Mutating a minibinder against cbb3-type cytochrome c oxidase subunit III

The binder covered a mostly helical, glutamate-rich surface, interspersed with basic and hydrophobic side chains, on subunit III of the cbb3-type cytochrome c oxidase from Catalinimonas alkaloidigena. All structures were predicted, and every effect on binding was computed from them rather than measured.

Target sequence: MLGACNPNDVEKARYYSEGMYLYEKHCLNCHGDDGRGLGELYPPLVGNDYVAQHKAAVVCGIKWGMAGEIVVDGITYNQPMPGHEELYPLEIAELITYIQNSWGNEADKTSIEEVEAALKTCRNQQ

Starting binder, 66 residues: NELEEVFFKKIRQFVEEARKHGKGEEMLKLKLKLMKELDKAKSNKEVIKIGKKVMKEAEKIIKEIQ

Predicted structure:
């Protein structure tokens, strides 16, 4: 962890810790404890920039699910991802913060406001 | 911090119970309050005070369900 004693680093650390709990509960069985997914069935969360470049789509996918083909690092995945409608914006923010700061990655905390904005986009397009 | 983790373990359990009864959002507002207040805590005494206050509020929500 860089930037000791920074208030934003403390807040990010709490989101990371709570996100790790949620990842183990909801995501680990498919995406693995190392975030590498499983072959061509479940895409990796590490080693590519898909989550960072498609954050709004990832938020929507966590909440409501994903279906159809996606391409991650040149590999096509077509296994539907189930939604987690029970998760609230805080929990989704914690999950994404954990993912983006795991396995050698480092990014800013994902805010609740960012997640709420993304979720409004899902509703308007559904 | 082991002391803070005791409170987070409890609030996680309360969140899951409240979620089952349509009170998940209210309980998560308390979890967020816990997180924000603990970010400002400067001693273990403050951590205990904040944690106990939030747990008391969380228990009220659980009693309303039951």
């Amino acid at each position: 962890m860089l930037g000791a004693c920074n208030p934003n680093d403390v807040e990010k650390a709490r989101y990371y810790s709570e996100g790790m709990y949620l990842y183990e509960k909801h995501c680990l069985n498919c995406h693995g404890d190392d975030g590498r997914g499983l072959g061509e069935l479940y895409p990796p969360l590490v080693g590519n920039d898909y989550v960072a470049q498609h954050k709004a789509a990832v938020v929507c996918g966590i909440k409501w699910g994903m279906a159809g083909e996606i391409v991650v690092d040149g590999i096509t995945y077509n296994q539907p991802m189930p939604g987690h409608e029970e998760l609230y914006p805080l929990e989704i923010a914690e999950l994404i913060t954990y993912i983006q700061n795991s396995w050698g990655n480092e990014a800013d905390k994902t805010s609740i406001e960012e997640v709420e904005a993304a979720l409004k986009t899902c509703r308007n397009q559904q | 911090n082991e002391l803070e983790e005791v409170f987070f373990k409890k609030i996680r359990q309360f969140v899951e119970e409240a979620r089952k009864h349509g009170k998940g959002e209210e309980m998560l507002k308390l979890k967020l309050k816990l997180m924000k207040e603990l970010d400002k805590a400067k001693s273990n005494k403050e951590v205990i005070k904040i944690g106990k206050k939030v747990m008391k509020e969380a228990e009220k929500i659980i009693k309303e369900i039951q």

Each mutant was made from the best design so far, the incumbent, and compared with it. Residues belong to the binder unless assigned to the target.

1. R19E+M35G made predicted binding far weaker, leaving no reliable model of the complex. Arg19, in helix 1, had formed a salt bridge with target Glu91 and a hydrogen bond to the target's Glu86 backbone; a glutamate would probably be repelled there. Glycine also removed the helix 2 side chain that had rested against target Arg14 and Tyr15. Either loss could have been responsible.

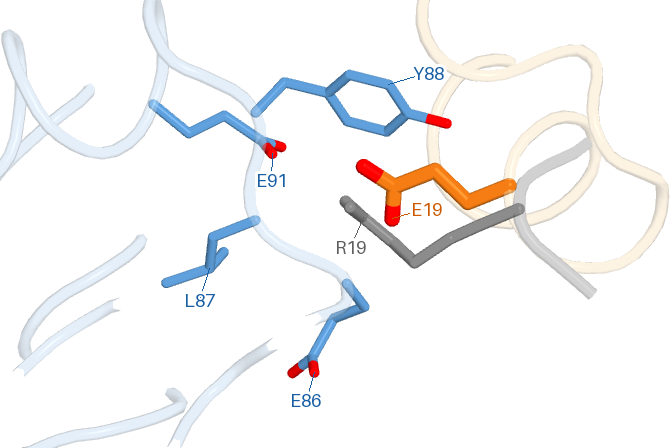
R19E near target Glu86, Tyr88 and Glu91, with the old side chain gray, the new one orange and target residues blue. Throughout, dashed lines are the polar contacts of just the one model drawn; the description keeps to bonds found in a majority of the models.

2. With R12M+L28F, predicted affinity fell steeply and the binder's placement became uncertain. Arg12, in helix 1, had paired with target Glu18 and lain against target Tyr21, while Leu28, in helix 2, had met target Tyr88 and Glu91. Methionine cannot form the salt bridge, and phenylalanine may have been too bulky, but the effects were not separated.

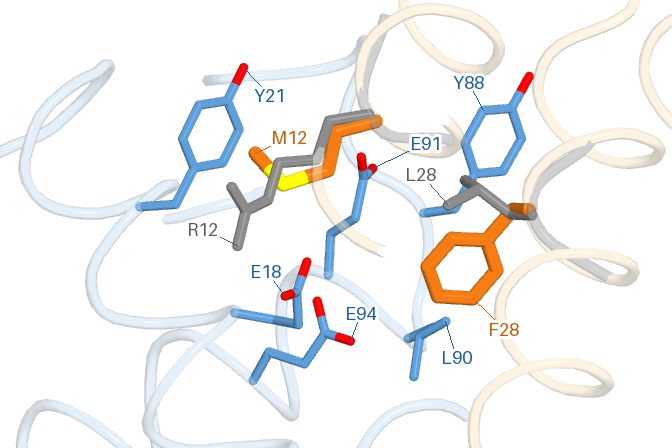
R12M+L28F laid onto the earlier pose, with target Glu18, Tyr21, Tyr88 and Glu91.

3. F8R weakened the modelled interaction drastically. The helix 1 phenylalanine had leaned on target Glu18, and with arginine no dependable complex emerged. A positive charge might seem suited to that glutamate, but target Arg14 lay close by, and the nonpolar ring probably mattered more.

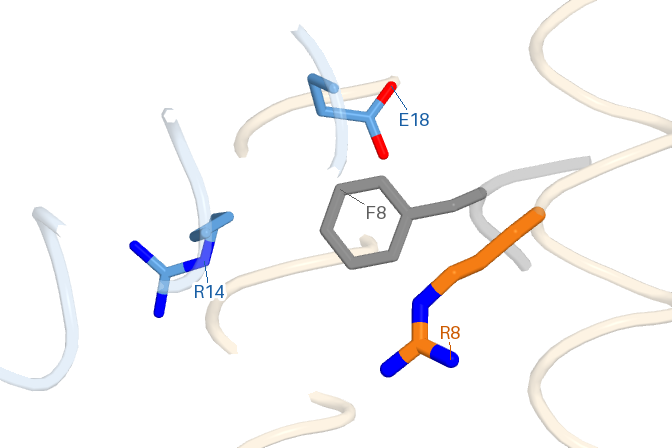
F8R beside target Arg14 and Glu18.

4. L28V left predicted binding essentially unchanged and was not kept. Valine still met target Tyr88 but exchanged target Glu91 for Leu90. Phe8 reached target Arg14, Lys31 reached target Leu90, and the Glu25 backbone hydrogen-bonded to target Tyr88, all without net benefit.

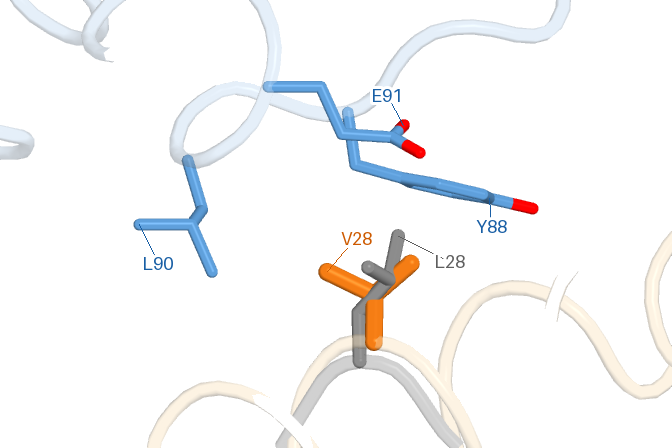
L28V among target Tyr88, Leu90 and Glu91.

5. E37K hardly moved predicted affinity, so the incumbent stayed. Neither side chain at this helix 2 position made lasting contact with the target.

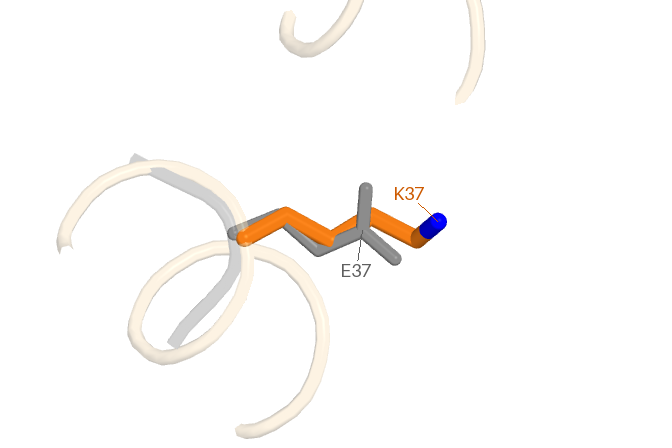
E37K, with no target residue near enough to draw.

6. L28V+D39M strengthened predicted binding and became the incumbent. Valine reproduced the contacts seen in mutant 4, where it was neutral, which points to D39M for the gain. Asp39, in helix 2, had paired with target Arg14 but sat close to target Glu11. Methionine lay against that glutamate instead. Relief of repulsion and added packing apparently outweighed losing both the salt bridge and the Leu38 backbone hydrogen bond to target Arg14.

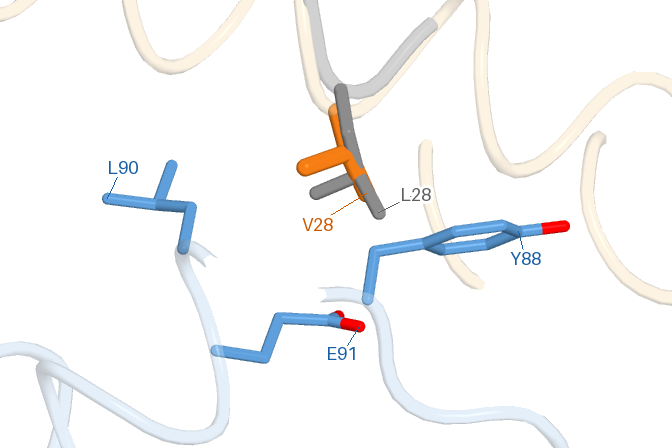
L28V with target Tyr88, Leu90 and Glu91.

7. Predicted affinity rose with E4V, which was carried forward. Glu4, early in helix 1, had formed a salt bridge with target Arg14, which valine only grazed. Neighbouring Glu5, however, was no longer close to target Glu18, so reduced repulsion may have more than repaid the loss.

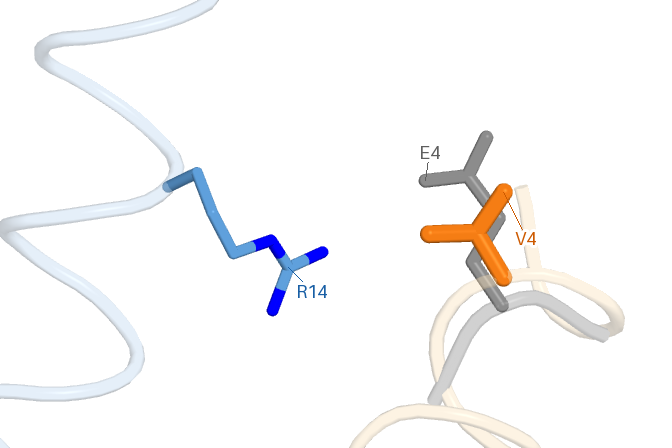
E4V next to target Arg14.

8. R12K+R19E made the modelled interaction much weaker, and the complex could not be placed with confidence. Lysine retained the charge facing target Glu18, though not the flat guanidinium group suited to target Tyr21. Glutamate again reversed the charge facing target Glu91. That reversal seemed the harsher change, but it was never tested alone.

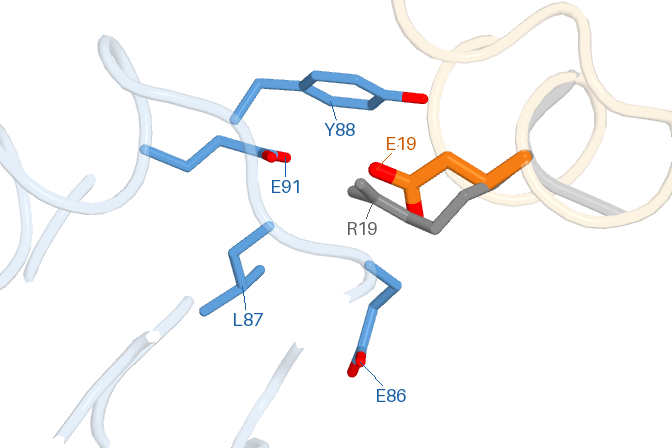
R19E laid onto the earlier pose, near target Glu86, Tyr88 and Glu91.

9. E37K, now made in the updated incumbent, left predicted affinity about level and was set aside. The position still had no persistent partner on the target.

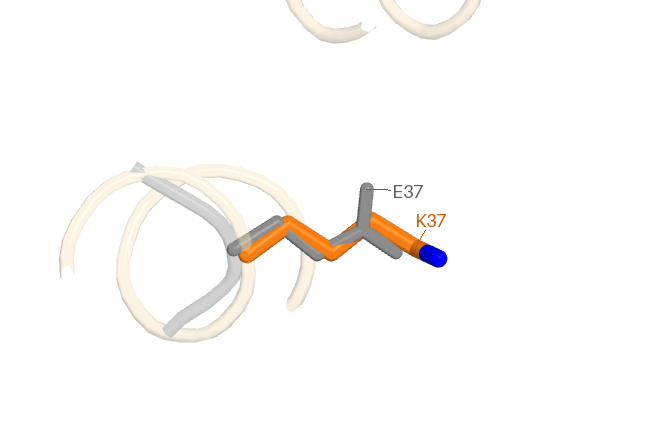
E37K, with no target residue within drawing range.

10. E16Q+L32M gave weaker predicted binding. Glu16, in helix 1, had formed a salt bridge with target Lys25 despite lying near target Glu91; glutamine merely brushed the lysine. In helix 2, methionine preserved the contacts of Leu32 with target Leu90 and Ile112. The lost charge pair was the more visible change, although methionine may also have fitted less snugly.

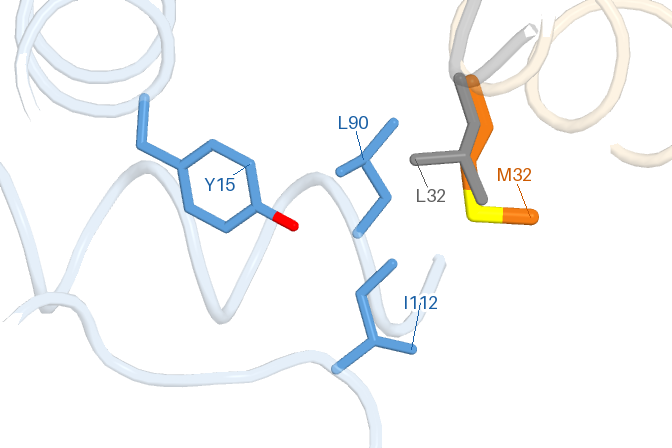
L32M with target Tyr15, Leu90 and Ile112.

11. I11M made no appreciable difference to the modelled interaction and was not adopted. Although in helix 1, neither the isoleucine nor the methionine engaged the target consistently.

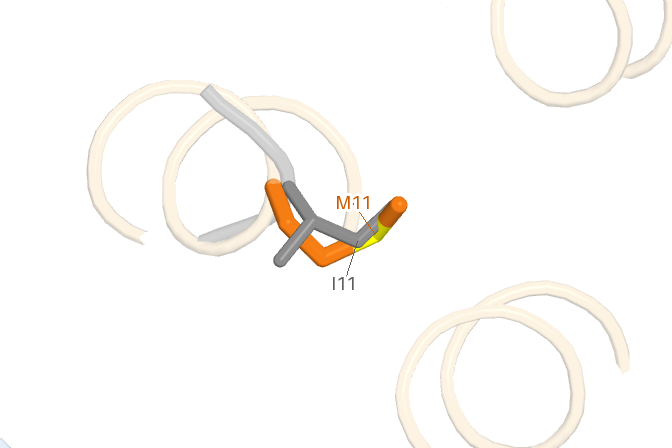
I11M, with no target residue close enough to show.

12. G24F lowered predicted affinity sharply. Gly24, in helix 2, had only skimmed target Tyr88. The new ring reached target Glu86, but the Glu25 backbone lost its hydrogen bond to target Tyr88, and Met35 lost touch with target Leu90. The added bulk probably pushed the helix off its seat.

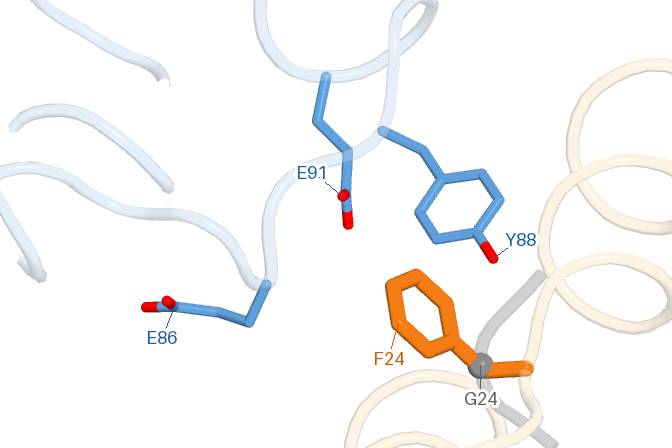
G24F near target Glu86, Tyr88 and Glu91.

13. With G24V, predicted binding was far weaker than the incumbent's. Valine pressed against target Tyr88, and the same Glu25 backbone hydrogen bond disappeared. Both substitutions suggested that glycine's lack of a side chain let the backbone approach the tyrosine.

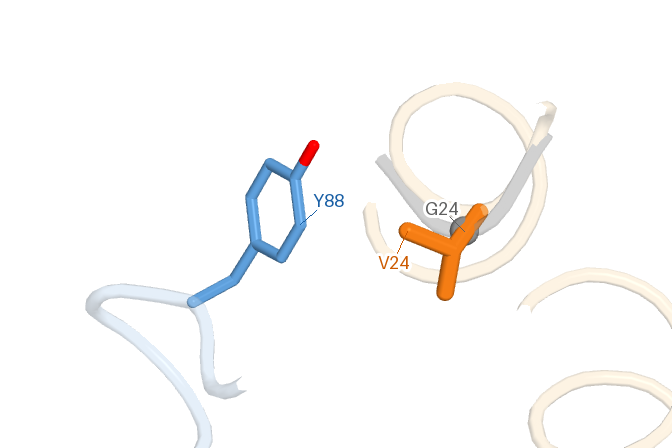
G24V beside target Tyr88.

14. R12S+R19Y weakened the modelled interaction severely, with no trustworthy binding mode remaining. The salt bridges to target Glu18 and Glu91 were both forfeited, and serine was probably too short to cover target Tyr21. The individual costs remained unknown.

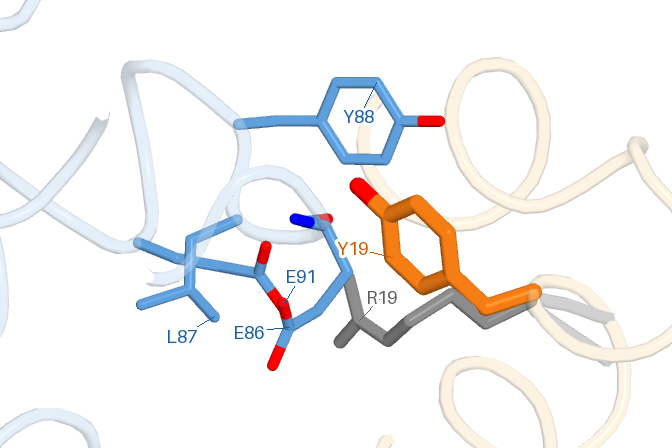
R19Y laid onto the earlier pose, with target Glu86, Tyr88 and Glu91.

15. K23A raised predicted affinity, and this mutant took over as incumbent. Neither residue made sustained contact with the target, so the contacts did not explain the gain. Alanine favors helices and might have steadied helix 2 just before Gly24.

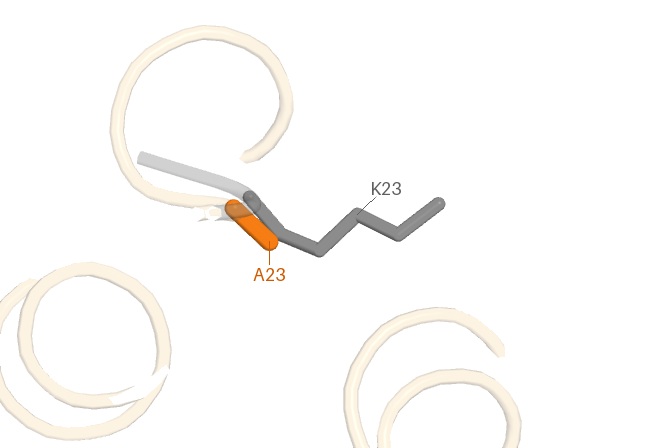
K23A, with no target residue near enough to be drawn.

16. Predicted binding became weaker with F8H+E25F. Histidine hydrogen-bonded to target Arg14 but gave up the contact of Phe8 with target Glu18; Arg12 and Met35 also stopped nestling against that glutamate. Met39 shifted from target Pro7 to Val10. Phe25 kept both the backbone hydrogen bond and the contact with target Tyr88, making histidine the likelier cause, though this was not isolated.

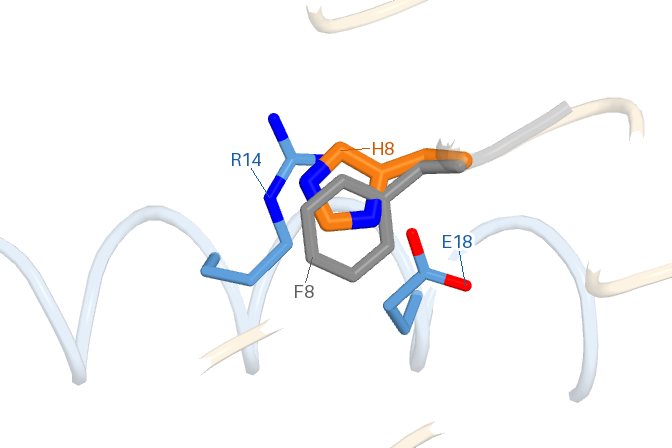
F8H with target Arg14 and Glu18.

17. E25F+L32R caused a large fall in predicted affinity, and no convincing complex was modelled. Arginine put a charge where Leu32 had met the hydrophobic Leu90 and Ile112 of the target. Because Phe25 had held on to target Tyr88 in mutant 16, the arginine was the stronger suspect.

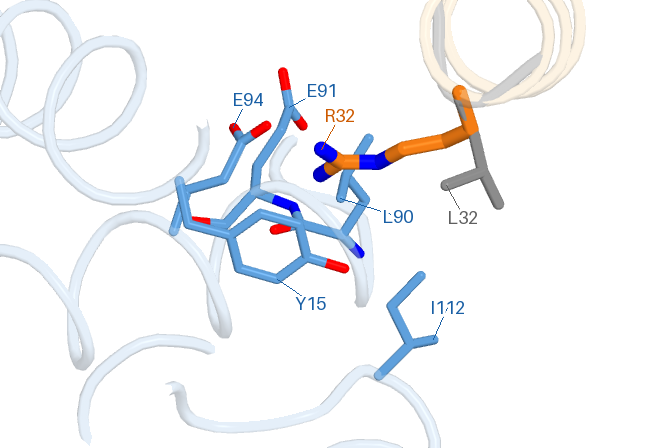
L32R laid onto the earlier pose, near target Tyr15, Leu90 and Ile112.

18. The modelled interaction got weaker with V28P. Valine had touched target Tyr88, Leu90 and Glu91, whereas proline retained only the tyrosine. Val15 and Arg19 moved against that ring too, but the Glu25 backbone hydrogen bond was lost, and Leu32 and Met35 parted from target Leu90 and Glu18, respectively. Proline probably distorted helix 2.

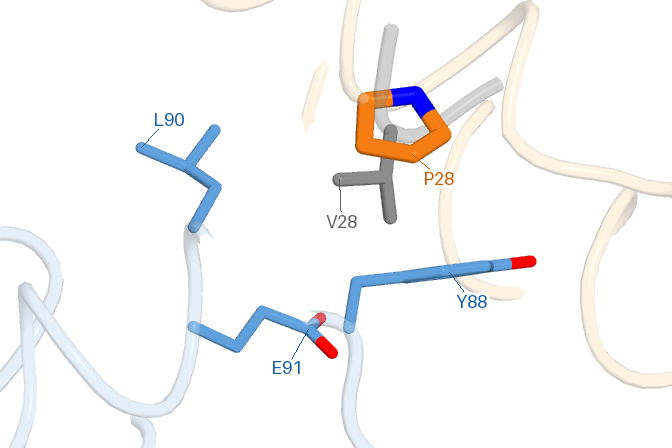
V28P among target Tyr88, Leu90 and Glu91.

The best design overall was mutant 15, carrying E4V+K23A+L28V+D39M. Its predicted binding was far stronger than the starting binder's, and its interface was modelled with confidence.

Final binder: NELVEVFFKKIRQFVEEARKHGAGEEMVKLKLKLMKELMKAKSNKEVIKIGKKVMKEAEKIIKEIQ

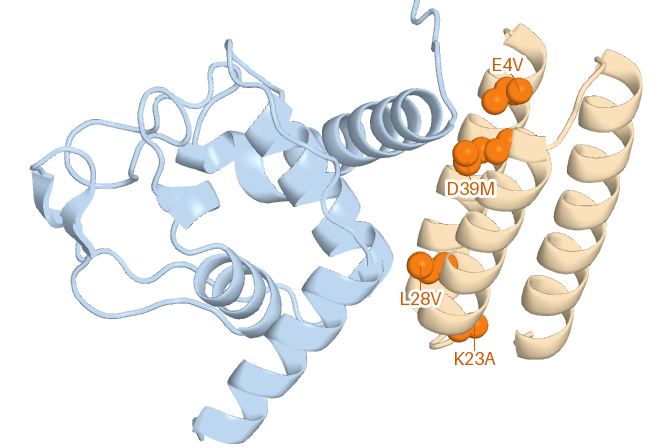
The final complex, with the target pale blue, the binder pale orange and side chains differing from the start as orange spheres.

On helix 1, the predictions favored complementary charges: Arg12 for target Glu18, Glu16 for target Lys25, and Arg19 for target Glu91 and the Glu86 backbone, although these positions were only ever changed in double mutants. Position 8 did best with a nonpolar aromatic ring across target Arg14 and Glu18.

On helix 2, they favored glycine at 24 and an unobstructed Glu25 backbone beside target Tyr88, valine or leucine at 28, and leucine at 32 against target Leu90 and Ile112. Met35 spanned target Arg14, Tyr15, Glu18 and Leu90, while Lys31, never mutated, paired with target Glu18 and Glu94. Hydrophobic residues were preferred to acids at 4 and 39, with Glu5 pairing with target Arg14 in the final model, and alanine was preferred to lysine at 23.

The predictions argued against bulk at 24, proline at 28, arginine at 8 and probably at 32, and removing the helix 1 charges that face the target's Glu18, Lys25 and Glu91.